# A minibinder against an NAD-dependent protein deacetylase

A loop phenylalanine marks this site on an NAD-dependent protein deacetylase, where a two-helix minibinder lies across loops and helices. All structures and binding effects here are computed, not measured in a laboratory.

Target: MGLAEEARRLARLLAGSRYAVAFTGAGVSTESGIPDFRGPQGLWRRVDPEVFSIEYFMEDPLGVWRLFAELFAGFRGARPNPAHHALARMEELGVVKTVITQNIDGLHQAAGSRRVIELHGSLRWARCTRCGHRVPLEEALREVEEGRLPRCPRCGGVLKPDAVFFGEPLPDDALREAYREAGRADLVLVVGSSLTVYPAALIPEYAARRGARLAIINLEPTSLDSLAVFVSRRRAGEILPAAARELEAMMGAR

Starting binder: NDDGDLANETIDEAVKRVRKYTDHAATILRQSIIRLLEANKDGNPDAKKAYEKLKKHFKKYTR

Folding the sequences together gives this model.
């Protein structure tokens, strides 16, 4: 099936929906690139599964902050790509109501999406481990650069980067909001997620069991392909802009 | 398994079900680190070793 035909099929699904929700993973940001690593090469010896666990963080929070600052410096400079912009455009057209994302890169917001639910937190913030207060990440990073442990300005508790660490639960408010949106959806558009990062599949699956149709755009197979009414293996930055143009033409004829 | 009952699940029940799998949770933070390692593993033995460890650990918590 050609790109234009796939884009028209997707646009028809979107135009026919009453409440479409996008669910995105790392694949939606692939065309924004992998950030350049700028730290010392010996830093890699410190990178293992336990370093970004909540248990290890609480044992050596400044050490983890230093490693985080080095590893994730480039991610904060990434720019949105055509897939992000297309989803924002579909929101502007009144078709996509919400983006639920696994991503922490803030690129949906940078592309102009207004309703974004961040299941795994955000690289825009640091969060107090005691009271939950958030501050801009740059404020915490400034303390780290000066050799100090970042602490909450409200209660003095230790700040942690507001990305979900290994062994941490997903944020309760984001998870509840995601399930509320999934329960309203009659179409879920899955983009760039193989749905293997737990608990990602549960949200589109919840919507599908309540009667939503699924449309899936992913370079690789997903666990929910057999439930989908539409599956594309094209790059999100190709098919989403094409579908947005088709959708815009359909909406203009109304 | 409880998959057959998910159609009637309340939001409170869905959230509780997700939370009982915290030991199986894989996070996008882990994926981001793996992607960074993959881009840097050629020519750096420490990066390659870290990459293999994280990939092995990540596979334990998929599905």
């Amino acid at each position: 099936m050609g790109l234009a035909e796939e884009a028209r099929r997707l646009a028809r699904l979107l135009a026919g929906s009453r409440y479409a929700v996008a669910f995105t993973g790392a694949g939606v940001s692939t065309e924004s690139g992998i950030p350049d690593f700028r730290g010392p090469q010996g830093l890699w010896r410190r990178v293992d599964p336990e370093v970004f666990s909540i248990e290890y963080f609480m044992e050596d929070p400044l050490g983890v902050w230093r490693l985080f600052a080095e590893l994730f410096a480039g991610f904060r400079g990434a720019r949105p790509n055509p897939a992000h912009h297309a989803l924002a455009r579909m929101e502007e057209l009144g078709v996509v109501k919400t983006v639920i994302t696994q991503n922490i890169d803030g690129l949906h917001q940078a592309a102009g999406s207004r309703r974004v639910i961040e299941l795994h937190g955000s690289l825009r913030w640091a969060r107090c481990t005691r009271c939950g207060h958030r501050v801009p990440l740059e404020e915490a990073l400034r303390e780290v650069e000066e050799g100090r442990l970042p602490r909450c300005p409200r209660c003095g508790g230790v700040l942690k980067p507001d990305a979900v660490f290994f062994g941490e639960p997903l944020p309760d408010d984001a998870l509840r909001e995601a399930y509320r949106e999934a329960g309203r959806a009659d179409l879920v558009l899955v983009v760039g997620s193989s749905l293997t990062v737990y608990p990602a599949a549960l949200i589109p699956e919840y919507a599908a069991r309540r009667g939503a149709r699924l449309a899936i755009i992913n370079l690789e197979p997903t666990s929910l392909d057999s439930l989908a009414v539409f599956v594309s293996r094209r790059r999100a930055g190709e098919i989403l802009p094409a579908a947005a143009r088709e959708l815009e033409a359909m909406m203009g004829a109304r | 398994n409880d998959d057959g009952d998910l159609a009637n699940e309340t939001i409170d029940e869905a959230v509780k079900r997700v939370r009982k799998y915290t030991d199986h949770a894989a996070t996008i933070l882990r994926q981001s680190i793996i992607r960074l390692l993959e881009a840097n593993k050629d020519g750096n033995p420490d990066a390659k070793k870290a990459y293999e460890k994280l990939k092995k650990h990540f596979k334990k918590y998929t599905r």

Each round changes the incumbent, the best binder so far, and is judged against it.

## Valine 15 to isoleucine, histidine 57 to valine

Do these changes raise predicted binding? They don't; they lower it sharply.

In the first helix, Val15 rests against target Leu175 and Arg176; in the second, His57 meets target Pro49. The variant has no reliable pose, so neither change can be singled out.

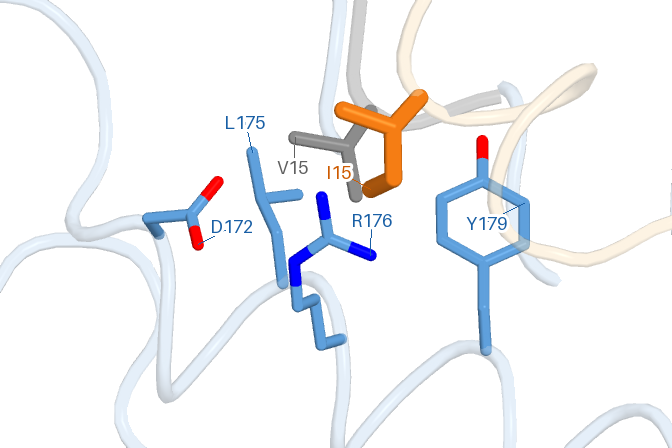
Valine 15 to isoleucine, with the old side chain gray, the new orange, and target residues including Leu175 and Arg176 blue. Each close-up shows one of several predicted models, with close polar atoms joined by dashes; a bond that most other predictions lack is treated as absent in the text.

## Valine 18 to serine

What does serine here do to the modelled interaction? It tightens it, and the variant becomes the incumbent.

This first-helix position still touches target Leu175 and Pro199, but trades packing against Tyr179 for a hydrogen bond. A small hydroxyl-bearing side chain probably suits the tyrosine's polar tip.

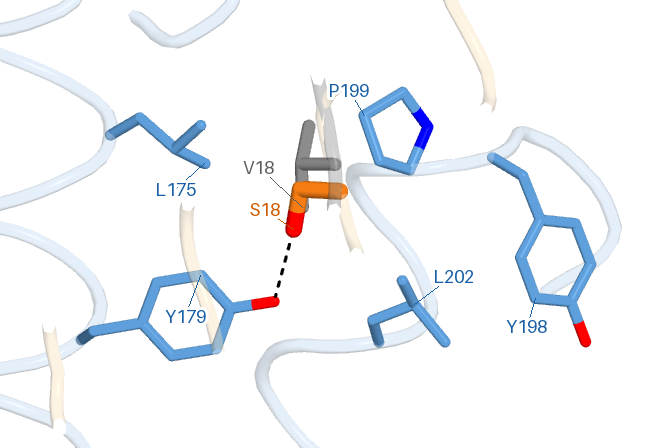
Valine 18 to serine, beside target Leu175, Tyr179 and Pro199.

## Alanine 14 to tyrosine, alanine 25 to methionine

In what direction, if any, does this pair move predicted binding? Downward.

Along the first helix, Tyr14 adds a hydrogen bond to target Arg209, and Met25 reaches beyond target Leu170 to Pro169 and Pro199. However, binder Glu9 loses its backbone hydrogen bonds to target Tyr206 and Arg210, suggesting that the added bulk unseats the binder's loop.

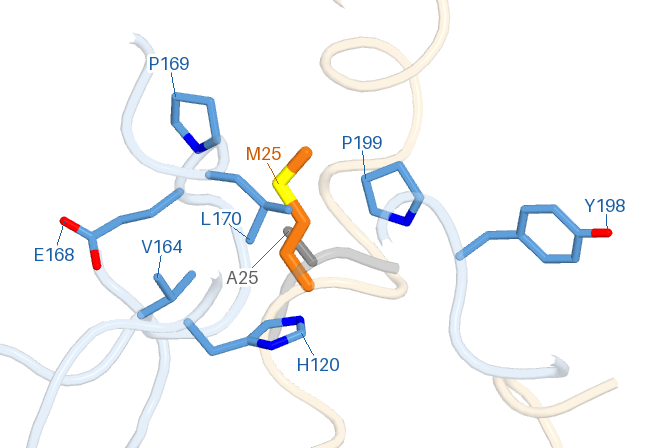
Alanine 25 to methionine, beside target Pro169, Leu170 and Pro199.

## Isoleucine 11 to histidine

Is predicted binding preserved with histidine here? No, it is greatly reduced.

Ile11, early in the first helix, lies against target Tyr179 and Arg180. The variant finds no dependable placement, perhaps because a polar ring replaces that hydrophobic packing poorly.

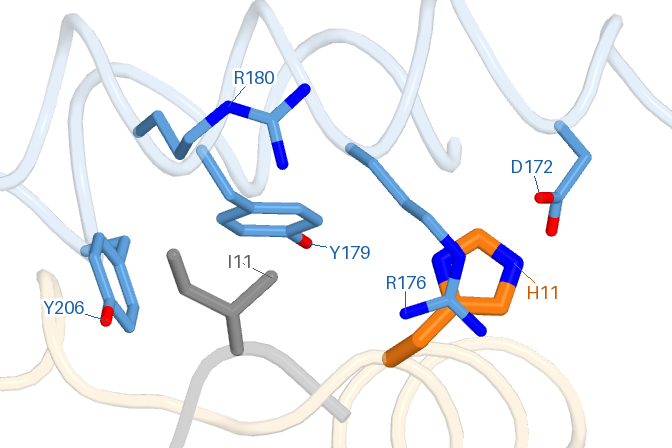
Isoleucine 11 to histidine, laid onto the incumbent's pose near target Tyr179 and Arg180.

## Isoleucine 33 to glutamate

Does the glutamate variant hold the target more tightly? Seemingly not; its predicted grip loosens drastically.

Ile33, on the first helix, touches target Phe52 and Leu71. No convincing pose survives, plausibly because burying a charge among these oily side chains is costly.

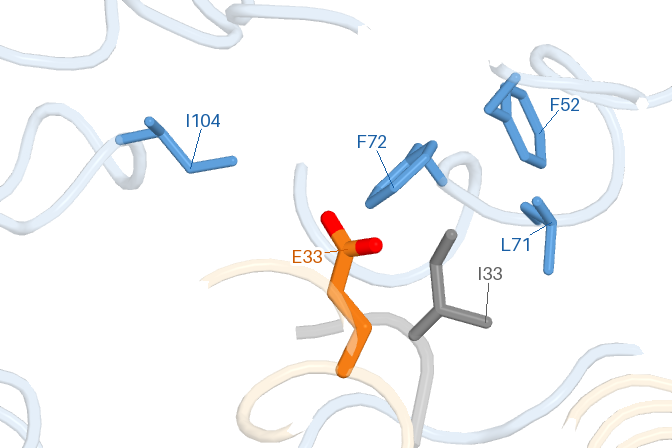
Isoleucine 33 to glutamate, laid onto the incumbent's pose near target Phe52 and Leu71.

## Leucine 37 to phenylalanine

How does this change affect complex formation? It is predicted to disfavor it.

The first-helix leucine touches the target's Phe37, and the new ring also reaches target Trp44, Val47 and Leu71. Meanwhile, binder Val15 loses target Tyr179, and binder Ala47 loses target Phe37. Accommodating the ring may cost more than its contacts repay.

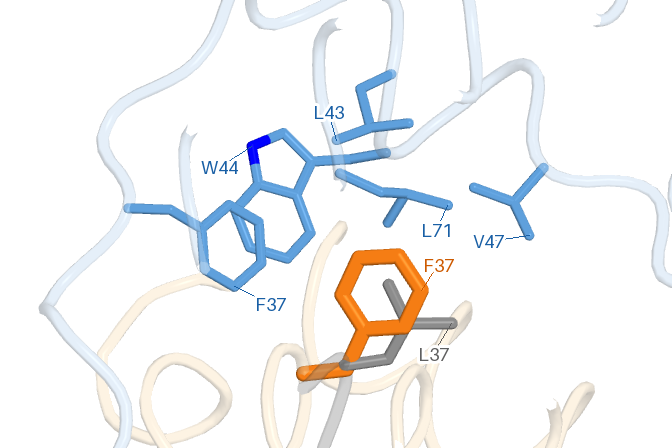
Leucine 37 to phenylalanine, among target Phe37, Trp44, Val47 and Leu71.

## Isoleucine 11 to glutamine, serine 18 to methionine

Does this pair raise computed binding? It doesn't; binding falls steeply.

The model cannot place the variant reliably. Glutamine makes position 11 polar, while methionine removes the hydroxyl that bonds to target Tyr179. Either could be responsible.

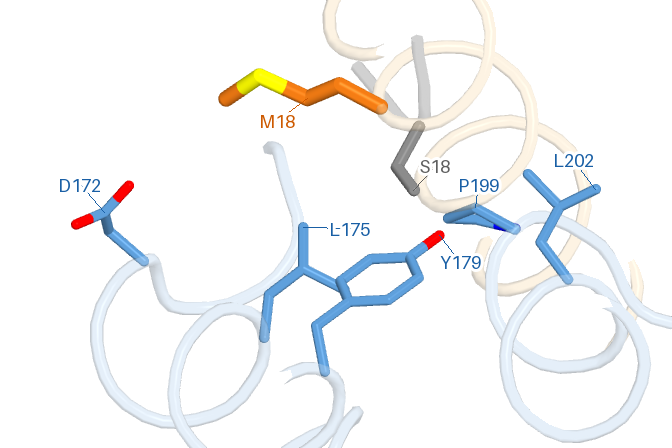
Serine 18 to methionine, laid onto the incumbent's pose near target Leu175, Tyr179 and Pro199.

## Alanine 26 to glutamate

What does glutamate here do to the predicted interaction? It loosens it.

Midway along the first helix, Ala26 nestles against target Phe165 and Phe166. Glutamate keeps only Phe166, the binder shifts, and its Ile28 and Leu36 lose target Ile104 and Leu71, respectively. This aromatic loop seems ill suited to a long, charged side chain.

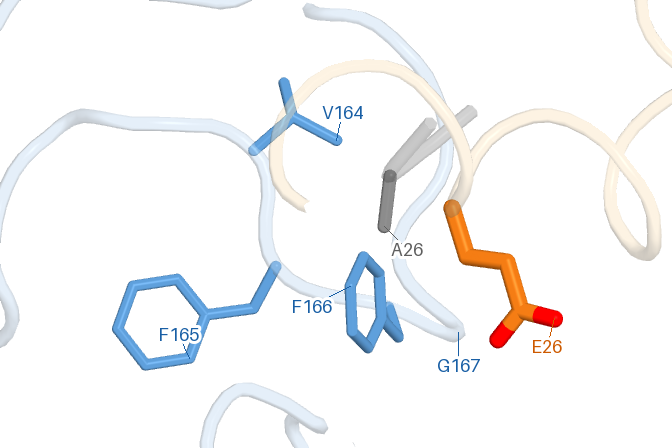
Alanine 26 to glutamate, beside target Phe165 and Phe166.

## Alanine 26 to glycine, leucine 37 to phenylalanine, histidine 57 to phenylalanine

Which way, if any, do these changes move expected binding? Downward.

Gly26 only grazes the aromatic loop, and binder position 37 exchanges target Phe37 for Leu71. Position 57 gives up target Pro49 and a hydrogen bond to Glu50, meeting Leu67 instead. The whole binder shifts, and the blame cannot be apportioned.

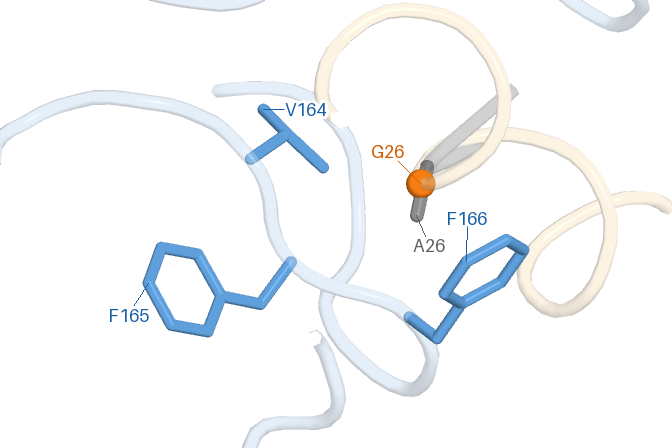
Alanine 26 to glycine, beside target Val164, Phe165 and Phe166.

## Isoleucine 28 to valine, histidine 57 to arginine

Is modelled binding preserved in this variant? Yes, essentially, and the incumbent stays.

The shorter Val28, on the first helix, keeps target Gln102 and His120 but loses Ile104 and Val197. Arg57 replaces the hydrogen bond to target Glu50 with a salt bridge. The effects may cancel, or both may be small.

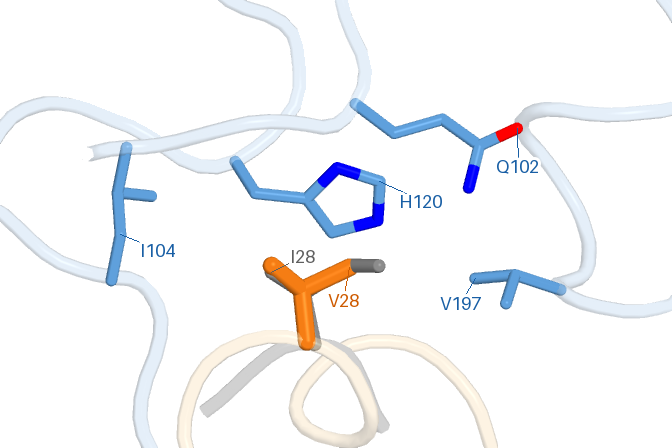
Isoleucine 28 to valine, among target Gln102, Ile104, His120 and Val197.

## Isoleucine 11 to tyrosine, alanine 14 to leucine, alanine 50 to tryptophan

Does this variant hold on more tightly? Seemingly not; its computed grip is far weaker.

In the incumbent, Ile11 and Ala14 both meet target Tyr179, while second-helix Ala50 meets target Trp44. Enlarging all three may crowd the interface, but there is no trustworthy pose to show where.

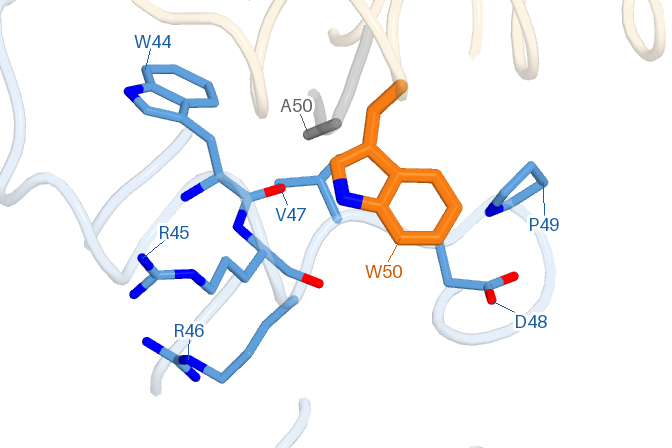
Alanine 50 to tryptophan, near target Trp44, Val47 and Pro49.

## Alanine 26 to glycine, asparagine 44 to aspartate

What follows for complex formation? It is predicted to be favored, and both changes join the incumbent.

Gly26 gives up close packing on target Phe165 and Phe166, and Asp44, in the binder's connecting loop, brushes target Trp44 instead of Phe37 and Gly39. Elsewhere, binder Arg30 gains a hydrogen bond to target Pro49's backbone, while packing is both gained and lost. The helix may settle better, but neither change is isolated, and the same glycine appears in an earlier, weaker combination.

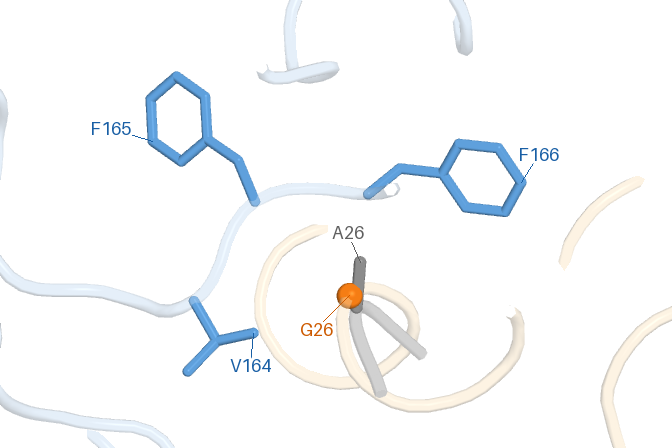
Alanine 26 to glycine, facing target Val164, Phe165 and Phe166.

## Glycine 26 to leucine

Does leucine here raise predicted binding? It doesn't; it lowers it severely.

Despite its size, Leu26 only skims target His120 and Phe166. Binder Thr22, Ala25 and Ile28 lose target Pro169, Leu170 and Val197, respectively. As with glutamate, a larger side chain seems to displace the helix.

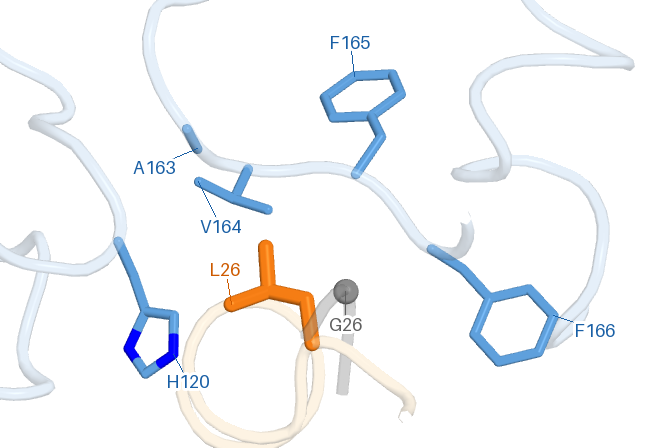
Glycine 26 to leucine, near target His120, Phe165 and Phe166.

## Leucine 6 to tryptophan, leucine 36 to tryptophan

What do these tryptophans do to the modelled interaction? They loosen it.

In the binder's opening loop, Trp6 keeps target Arg209 and adds Leu202, Glu205 and Tyr206. First-helix Trp36 keeps target Leu71 and Phe75 and swaps Gly74 for Ile34. Its neighbors Ser32 and Arg35 lose target Phe75 and Ile34, so the ring may be crowding them out, though either change could be at fault.

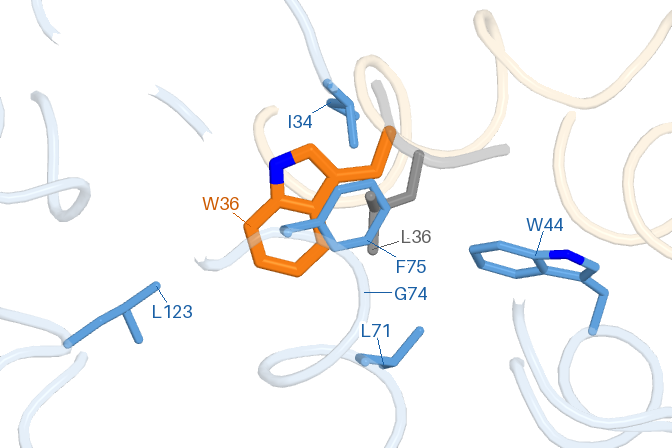
Leucine 36 to tryptophan, among target Ile34, Leu71 and Phe75.

## Arginine 17 to tryptophan, glycine 26 to isoleucine, asparagine 40 to glutamine

In what direction, if any, does this trio move predicted binding? Far downward.

No reliable pose emerges. Bulk at position 26 is a likely cause, given the leucine result. Yet Asn40, on the same helix, normally bonds to target Phe37's backbone and touches Trp44, so lengthening it could matter too. Binder Arg17 has only a glancing contact with target Leu202 to lose.

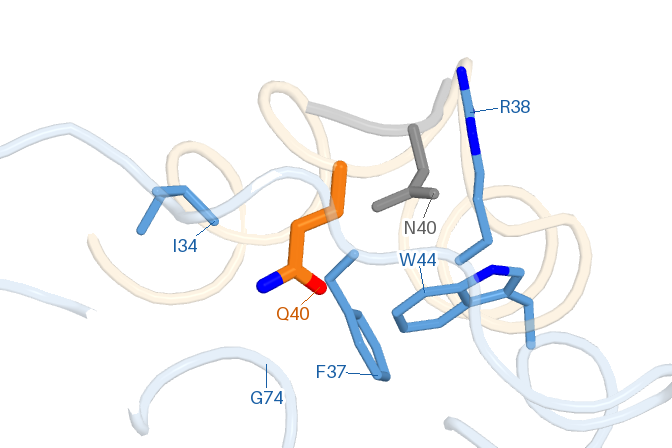
Asparagine 40 to glutamine, laid onto the incumbent's pose near target Phe37 and Trp44.

## Alanine 7 to glycine, threonine 27 to valine, phenylalanine 58 to valine

Does this variant hold the target more tightly? Seemingly yes; predicted binding improves, and all three changes are kept.

Gly7 retains the opening loop's backbone hydrogen bond to target Arg210. First-helix Val27 meets target Val197, where threonine has no lasting contact, while second-helix position 58 lets go of that residue. Covering Val197 from the first helix may be preferable, but the credit cannot be divided.

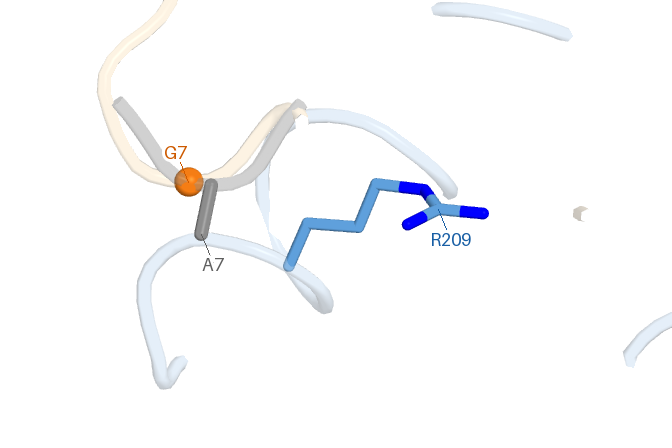
Alanine 7 to glycine, near target Arg209.

## What the target wants

The best design carries Gly7, Ser18, Gly26, Val27, Asp44 and Val58, and its predicted binding is far better than the starting binder's.

Final binder: NDDGDLGNETIDEAVKRSRKYTDHAGVILRQSIIRLLEANKDGDPDAKKAYEKLKKHVKKYTR

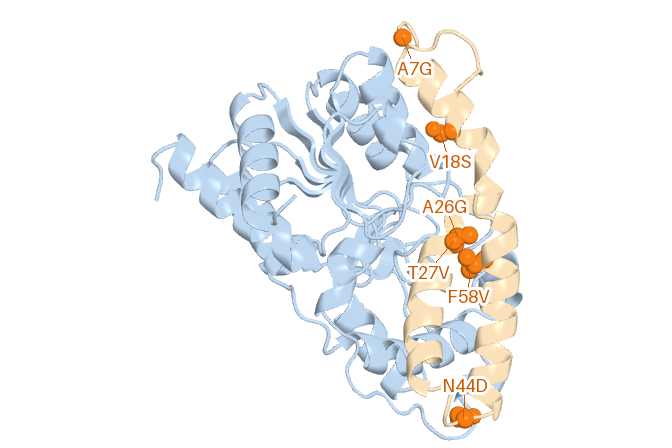
The final complex, target pale blue and binder pale orange, with side chains that differ from the start as orange spheres.

The predictions favor a first helix that carries most of the interface. Around target Tyr179, they prefer hydrophobic isoleucine at binder position 11 and a small, hydrogen-bonding serine at 18. Position 26, facing target Phe165 and Phe166, should stay tiny, and position 33, against target Phe52, hydrophobic.

Aliphatic side chains at binder positions 15, 27, 28, 29, 36 and 37 supply further modelled packing. The opening loop bonds through its backbone to target Tyr206 and Arg210, and the second helix lies along target Trp44 to Pro49.

The predictions discourage charge at 26 or 33, bulk at 26, histidine at 11 and phenylalanine at 37. Paired enlargements at 14 and 25, or 6 and 36, also fare worse: new contacts here often come at the expense of existing ones.